# Designing a minibinder for an Asgard DUF3303 protein

The target is a DUF3303 domain-containing protein from the Asgard group.

Target sequence: MIFMLTAWYPYPKTKEVVEKTVSASQLPDYIKKWQAFGTPDGNNGMKVYNLIMVEKDKTDEALIFISKLQSEFTVIDGYVWKIEPCMGVQDALKVLEID

Starting binder: MKKKLTEEELGIAYNYVKQLYMENRKKMSKEKARKMLEEVDKLAEEGNSTLEEVIEAIEEIMN

All structures and binding effects here are computed predictions, with no experimental measurements behind them.

## Helix 1 and the target's strands

In the starting binder's helix 1, Glu7 rests against target Pro12, while Glu23 only grazes target Trp34 and Gln35. What do E7D and E23N do together?

Result: The mutant scores far above the start and becomes the reference, the design that receives the next mutations. Asp7 still meets target Pro12. Asn23 hydrogen-bonds to the backbone of target Ala36, a residue that binder Met22 now also touches. A short amide may suit this strand, although neither mutation is tested alone.

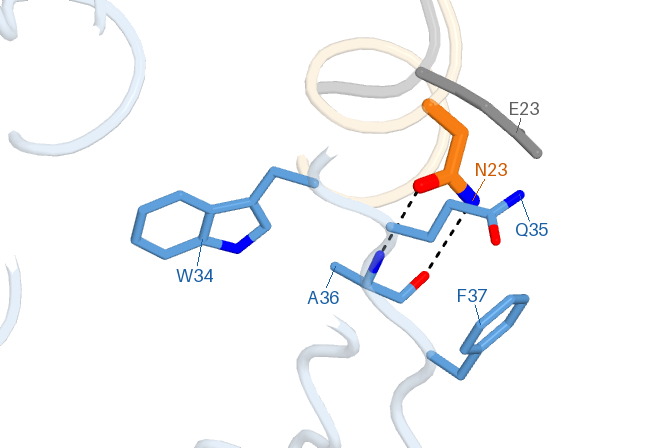
E23N near target Trp34, Gln35 and Ala36, with the old side chain gray, the new one orange and target residues blue. Each close-up shows one of several predicted models, with close polar atoms joined by dashes; some don't hold up in repeat predictions, and the text doesn't count them.

Binder Ile12, in helix 1, lies against target Pro40. How does I12D fare?

Result: It is predicted to be very harmful and is discarded. Asp12 still reaches target Pro40, but a carboxylate probably gives up water there and gains little from the nonpolar ring.

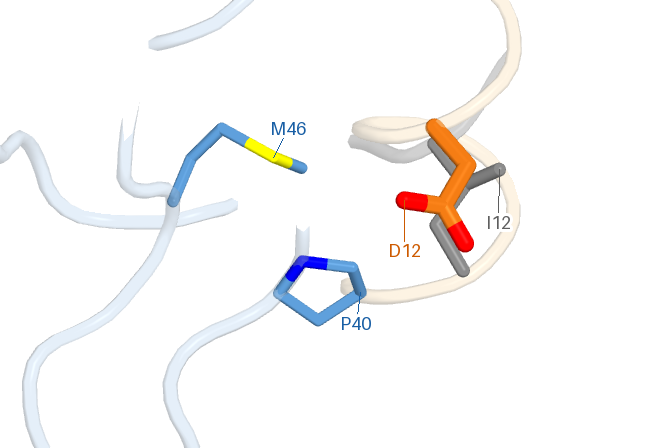
I12D beside target Pro40 and Met46.

Midway along helix 1, Asn15 hydrogen-bonds to target Tyr9 and touches target Met46, while binder Lys18 contacts target Val18 and Thr21. What follows from N15S and K18H?

Result: This mutant outperforms the reference in silico and replaces it. Ser15 keeps target Met46 but loses the hydrogen bond, and His18 adds target Val48 to the old contacts. Binder Gln19 and Asn23 gain target Phe37 and Gln35, respectively. The shorter side chains may together seat the helix closer to the strands.

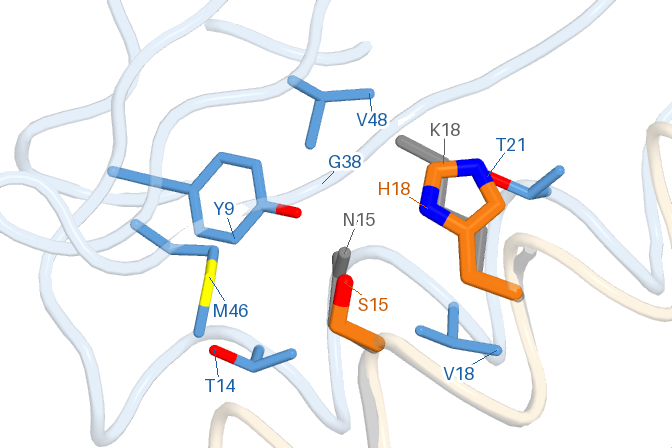
N15S and K18H among target Tyr9, Val18, Thr21, Met46 and Val48.

## Both helices and the target's helical face

Binder Lys35, in helix 2, makes no lasting contact with the target. What is the effect of K35R?

Result: It is predicted to be harmless but brings no gain, so Lys35 stays. Arg35 also remains clear of the target, and keeping the same charge there probably changes little.

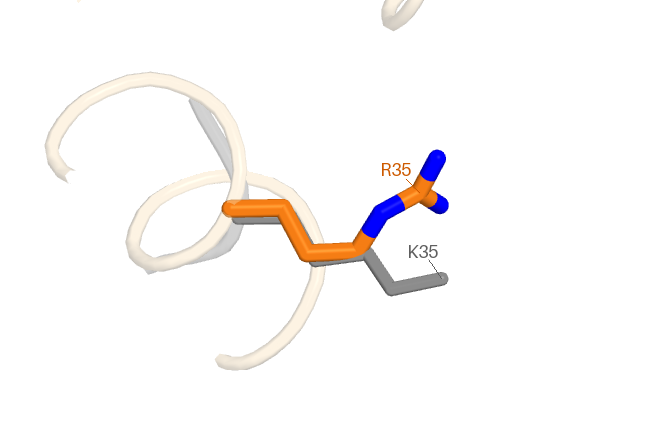
K35R, with no target residue near enough to draw.

In helix 1, Asp7 contacts target Pro12, and binder Tyr21 covers target Thr21 and Val22. How do D7R and Y21L perform?

Result: The mutant is far inferior by the score and is dropped. It cannot be placed reliably on the target, so contacts offer no explanation. Either the charge reversal or the loss of the aromatic ring could be responsible.

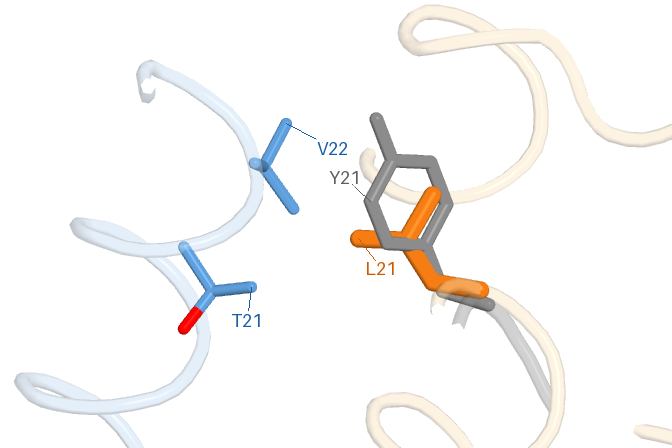
Y21L beside target Thr21 and Val22.

Met22 in helix 1 nestles among target Thr21, Trp34 and Ala36, while Leu37 in helix 2 meets target Val18 and Glu19. What happens with M22I and L37K?

Result: The pair scores below the reference, which stands. Both new residues keep the old partners, and Lys37 forms a salt bridge with target Glu19 but lies near positively charged target Lys15. Contacts with target Gln35, Met46 and Val48 disappear. Repulsion may offset the salt bridge, or the branched Ile22 may shift helix 1.

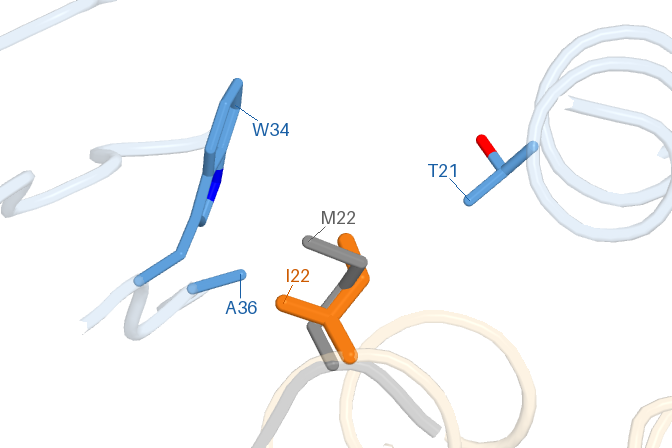
M22I among target Thr21, Trp34 and Ala36.

Gly11 in helix 1 makes only glancing contact with target Tyr11, Thr14 and Met46. Where does G11H leave the design?

Result: It underperforms badly in silico and is not kept. His11 presses against target Tyr11, but binder Asp7 loses target Pro12, and binder Glu8 loses target Tyr11 and Pro40. The ring probably wedges apart surfaces that glycine allows to meet.

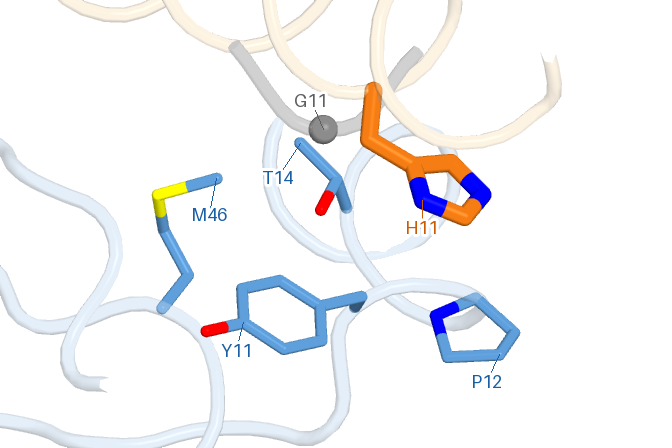
G11H near target Tyr11, Pro12, Thr14 and Met46.

Asp7 in helix 1 sits against target Pro12, and Asp41 in helix 2 forms a salt bridge with target Lys15. What comes of D7M and D41W?

Result: The mutant scores far below the reference, so both aspartates stay. Met7 and Trp41 touch the same partners, but the salt bridge is gone. Binder Ser15 also leaves target Met46, and binder Gln19 loses its hydrogen bond to the target's Gly38 backbone. Lost charge pairing is a plausible cause, though Met7 may contribute.

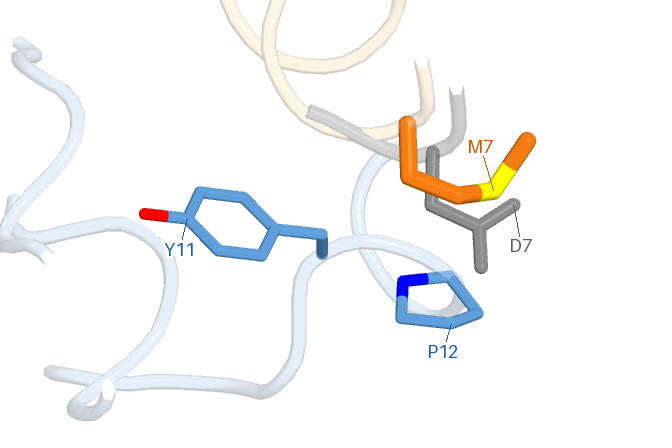
D7M beside target Tyr11 and Pro12.

Glu8 in helix 1 contacts target Tyr11 and Pro40, while Arg34 in helix 2 leans on target Val22. How do E8F and R34N fare?

Result: They are predicted to be strongly harmful together and are set aside. Phe8 keeps the old contacts, Asn34 scarcely reaches target Val22, and binder Asp41 now lies near the like-charged target Glu19. Asparagine may be too short to replace arginine's packing, but its effect cannot be separated from that of Phe8.

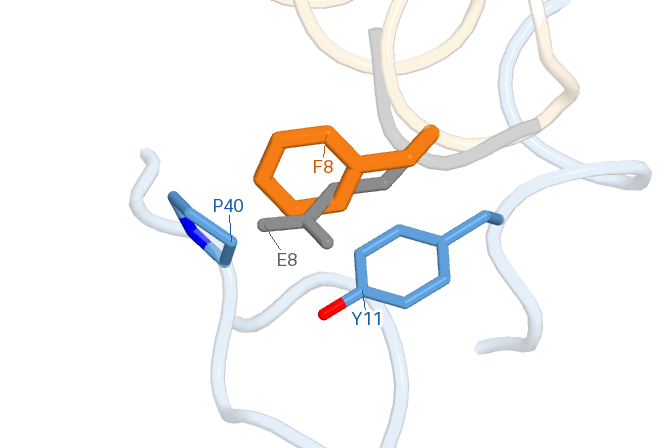
E8F beside target Tyr11 and Pro40.

His18 in helix 1 touches target Val18, Thr21 and Val48. Lys30 in helix 2 rests on target Val22 and hydrogen-bonds to the target backbone at Val22 and Ala24. What do H18F and K30F bring?

Result: By the score, the mutant is greatly inferior, and the reference holds. No dependable model of the complex emerges, leaving the cause open, although phenylalanine cannot supply the side-chain hydrogen bonds that histidine and lysine can.

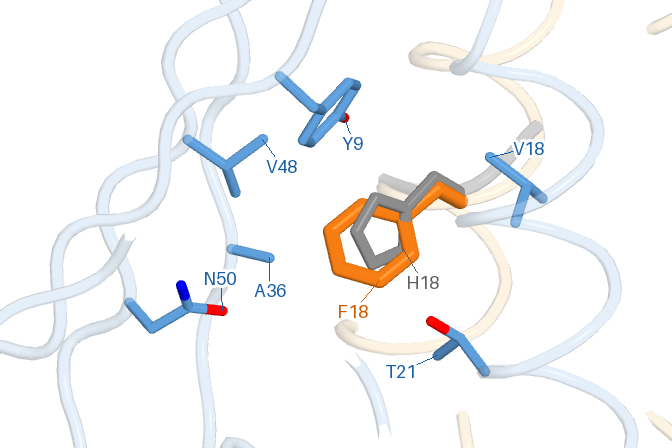
H18F among target Val18, Thr21, Ala36 and Val48.

Tyr21 in helix 1 lies over target Thr21 and Val22, whereas Glu31 in helix 2 has no regular target partner. What is the outcome of Y21F and E31K?

Result: The mutant scores about level with the reference and is not adopted. Phe21 keeps the same contacts, suggesting that the hydroxyl is dispensable, and Lys31 stays off the interface. Binder Arg34 gains a hydrogen bond to target Ser23, perhaps balancing those lost to the target backbone at Gly38 and Val22.

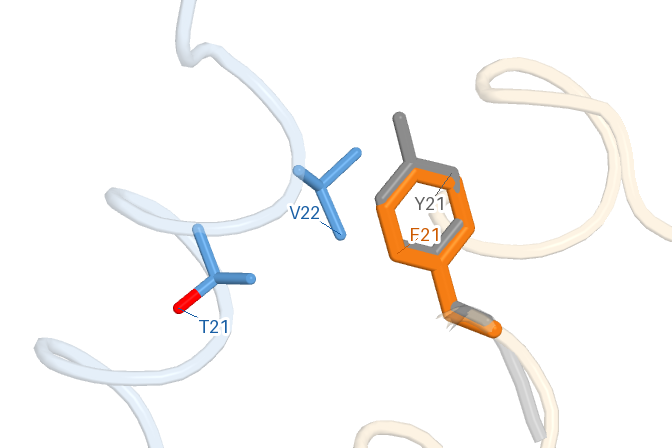
Y21F beside target Thr21 and Val22.

## The binder's loops and the middle of the interface

Tyr14 in helix 1 lies along target Thr14 and Lys15, and Arg25 in the following loop touches target Leu27. How do Y14Q and R25W perform?

Result: They underperform in silico and are not carried forward. Both keep their partners, and Gln14 adds a hydrogen bond to the backbone of target Lys15, while binder His18 loses target Val48. The new bond may not repay the loss of an aromatic surface, or tryptophan may suit the loop poorly.

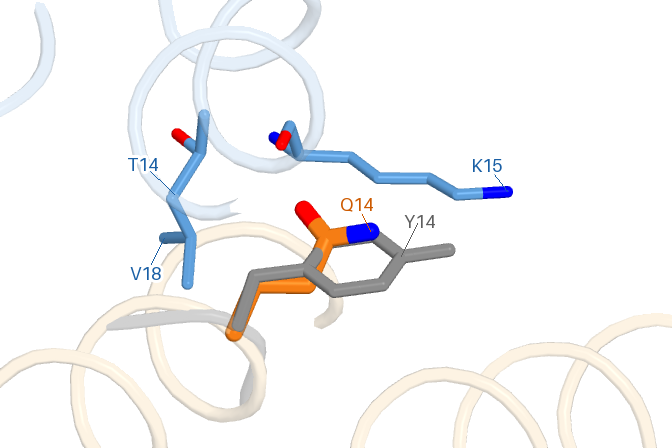
Y14Q near target Thr14, Lys15 and Val18.

Leu37 in helix 2 contacts target Val18 and Glu19, while binder Ser49, in a loop, makes no persistent target contact. What happens with L37I and S49Y?

Result: Superior by the score, this mutant becomes the reference. Ile37 adds target Lys15 to its partners, and Tyr49 stays away from the target. Binder Tyr14 and Val17 gain target Val18. Binder His18 trades target Val48 for a hydrogen bond to target Thr21, and binder Asn23 loses target Gln35. Isoleucine may fit this helix more snugly without lysine's charge, though Tyr49 could act indirectly.

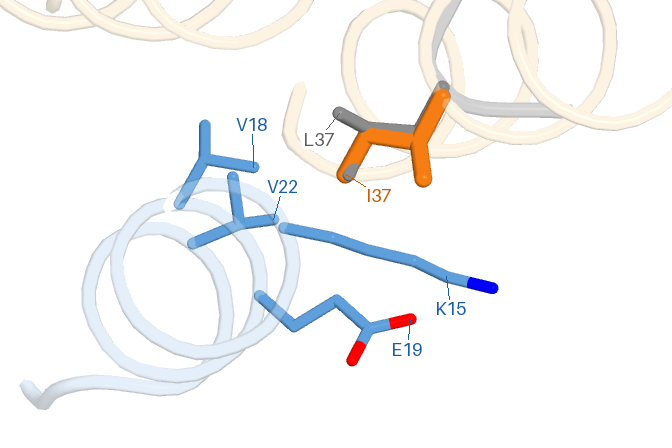
L37I among target Lys15, Val18, Glu19 and Val22.

In helix 1, Tyr14 now touches target Thr14, Lys15 and Val18. Binder His18 contacts target Val18 and Thr21, hydrogen-bonding to the latter. What follows from Y14F and H18F?

Result: The pair scores far below the reference and is discarded. Phe14 retains its partners. Phe18 adds target Ala36 and Val48 but loses the hydrogen bond, and binder Ser15 leaves target Met46. The earlier H18F mutant also falls sharply, hinting that the larger, nonpolar ring fits poorly, though neither mutant isolates it.

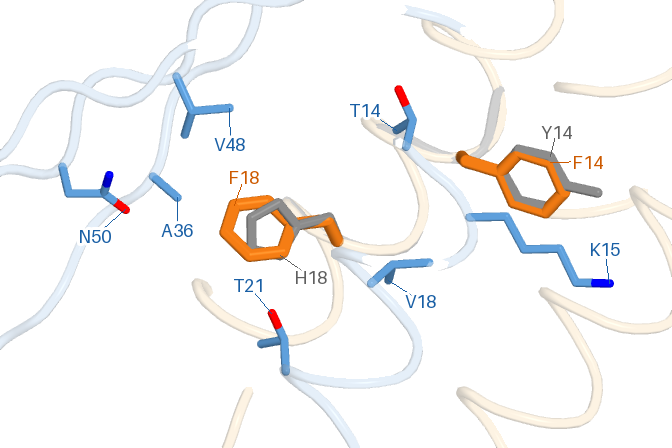
Y14F and H18F among target Thr14, Lys15, Val18, Thr21 and Val48.

Arg25, in the loop after helix 1, rests against target Leu27. What does R25P do?

Result: It is predicted to be helpful and joins the reference. Pro25 has no stable target contact. Binder Asn23 regains target Gln35, while binder Tyr14 loses target Val18 and binder His18 its hydrogen bond to target Thr21. These contacts do not explain the gain; proline may instead stiffen the loop in a useful shape.

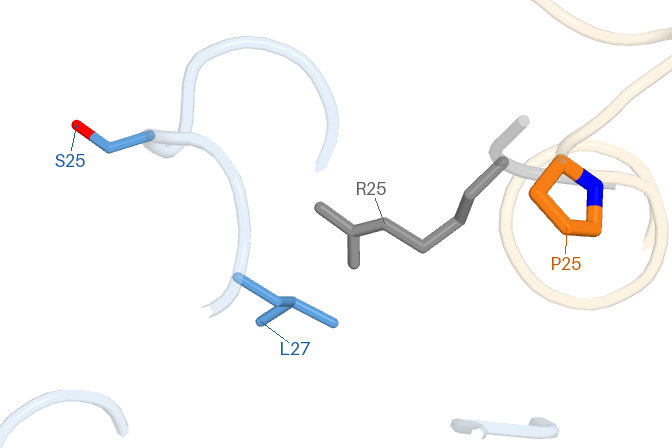
R25P near target Ser25 and Leu27.

In helix 1, Glu8 meets target Tyr11 and Pro40, and binder Ser15 touches target Met46. How do E8F and S15L fare?

Result: The mutant underperforms heavily in silico and is dropped. Phe8 keeps its partners and Leu15 adds target Gly38, but binder His18, Gln19 and Ile37 lose target Thr21, Phe37 and Lys15, respectively. Leucine's bulk may lift the helix away. However, E8F also appears in an earlier steep decline and could share the blame.

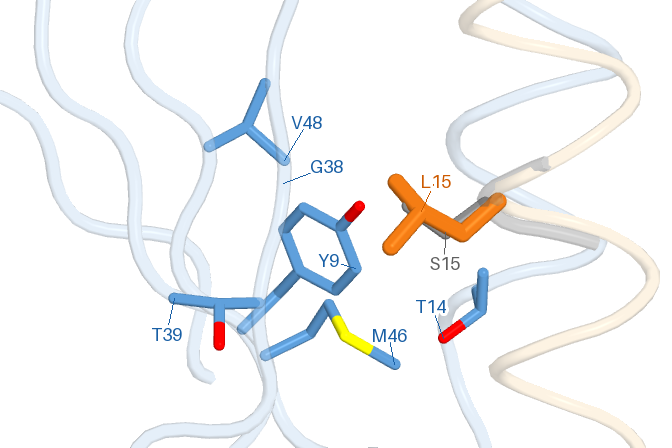
S15L among target Tyr9, Gly38, Met46 and Val48.

## The whole interface

The best design carries E7D, N15S, K18H, E23N, R25P, L37I and S49Y. It scores far above the start, and its interface is predicted with confidence.

Final binder: MKKKLTDEELGIAYSYVHQLYMNNPKKMSKEKARKMIEEVDKLAEEGNYTLEEVIEAIEEIMN

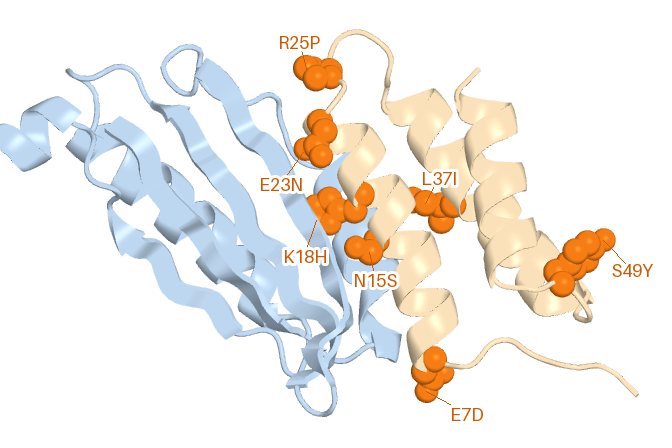
The final complex, with the target pale blue, the binder pale orange and side chains changed from the start as orange spheres.

The predictions favor a first helix that lies close to the target, with glycine at binder position 11, a nonpolar residue at 12 against target Pro40, and probably a small one at 15 beside target Met46. They also favor aromatic rings at binder positions 14 and 21, histidine at 18, methionine at 22, and a short amide at 23 for the target's Ala36 backbone. Positions 7 and 8 appear best left acidic, and proline suits loop position 25.

On helix 2, the favored pattern has Lys30 and Arg34 reaching target Val22, a branched nonpolar residue at 37 over target Val18, and Asp41 paired with target Lys15.

The predictions argue most directly against bulk at binder position 11 and negative charge at 12. Paired mutations also cast doubt on phenylalanine at 8 or 18, leucine at 15, lysine at 37 and removal of the acid at 41.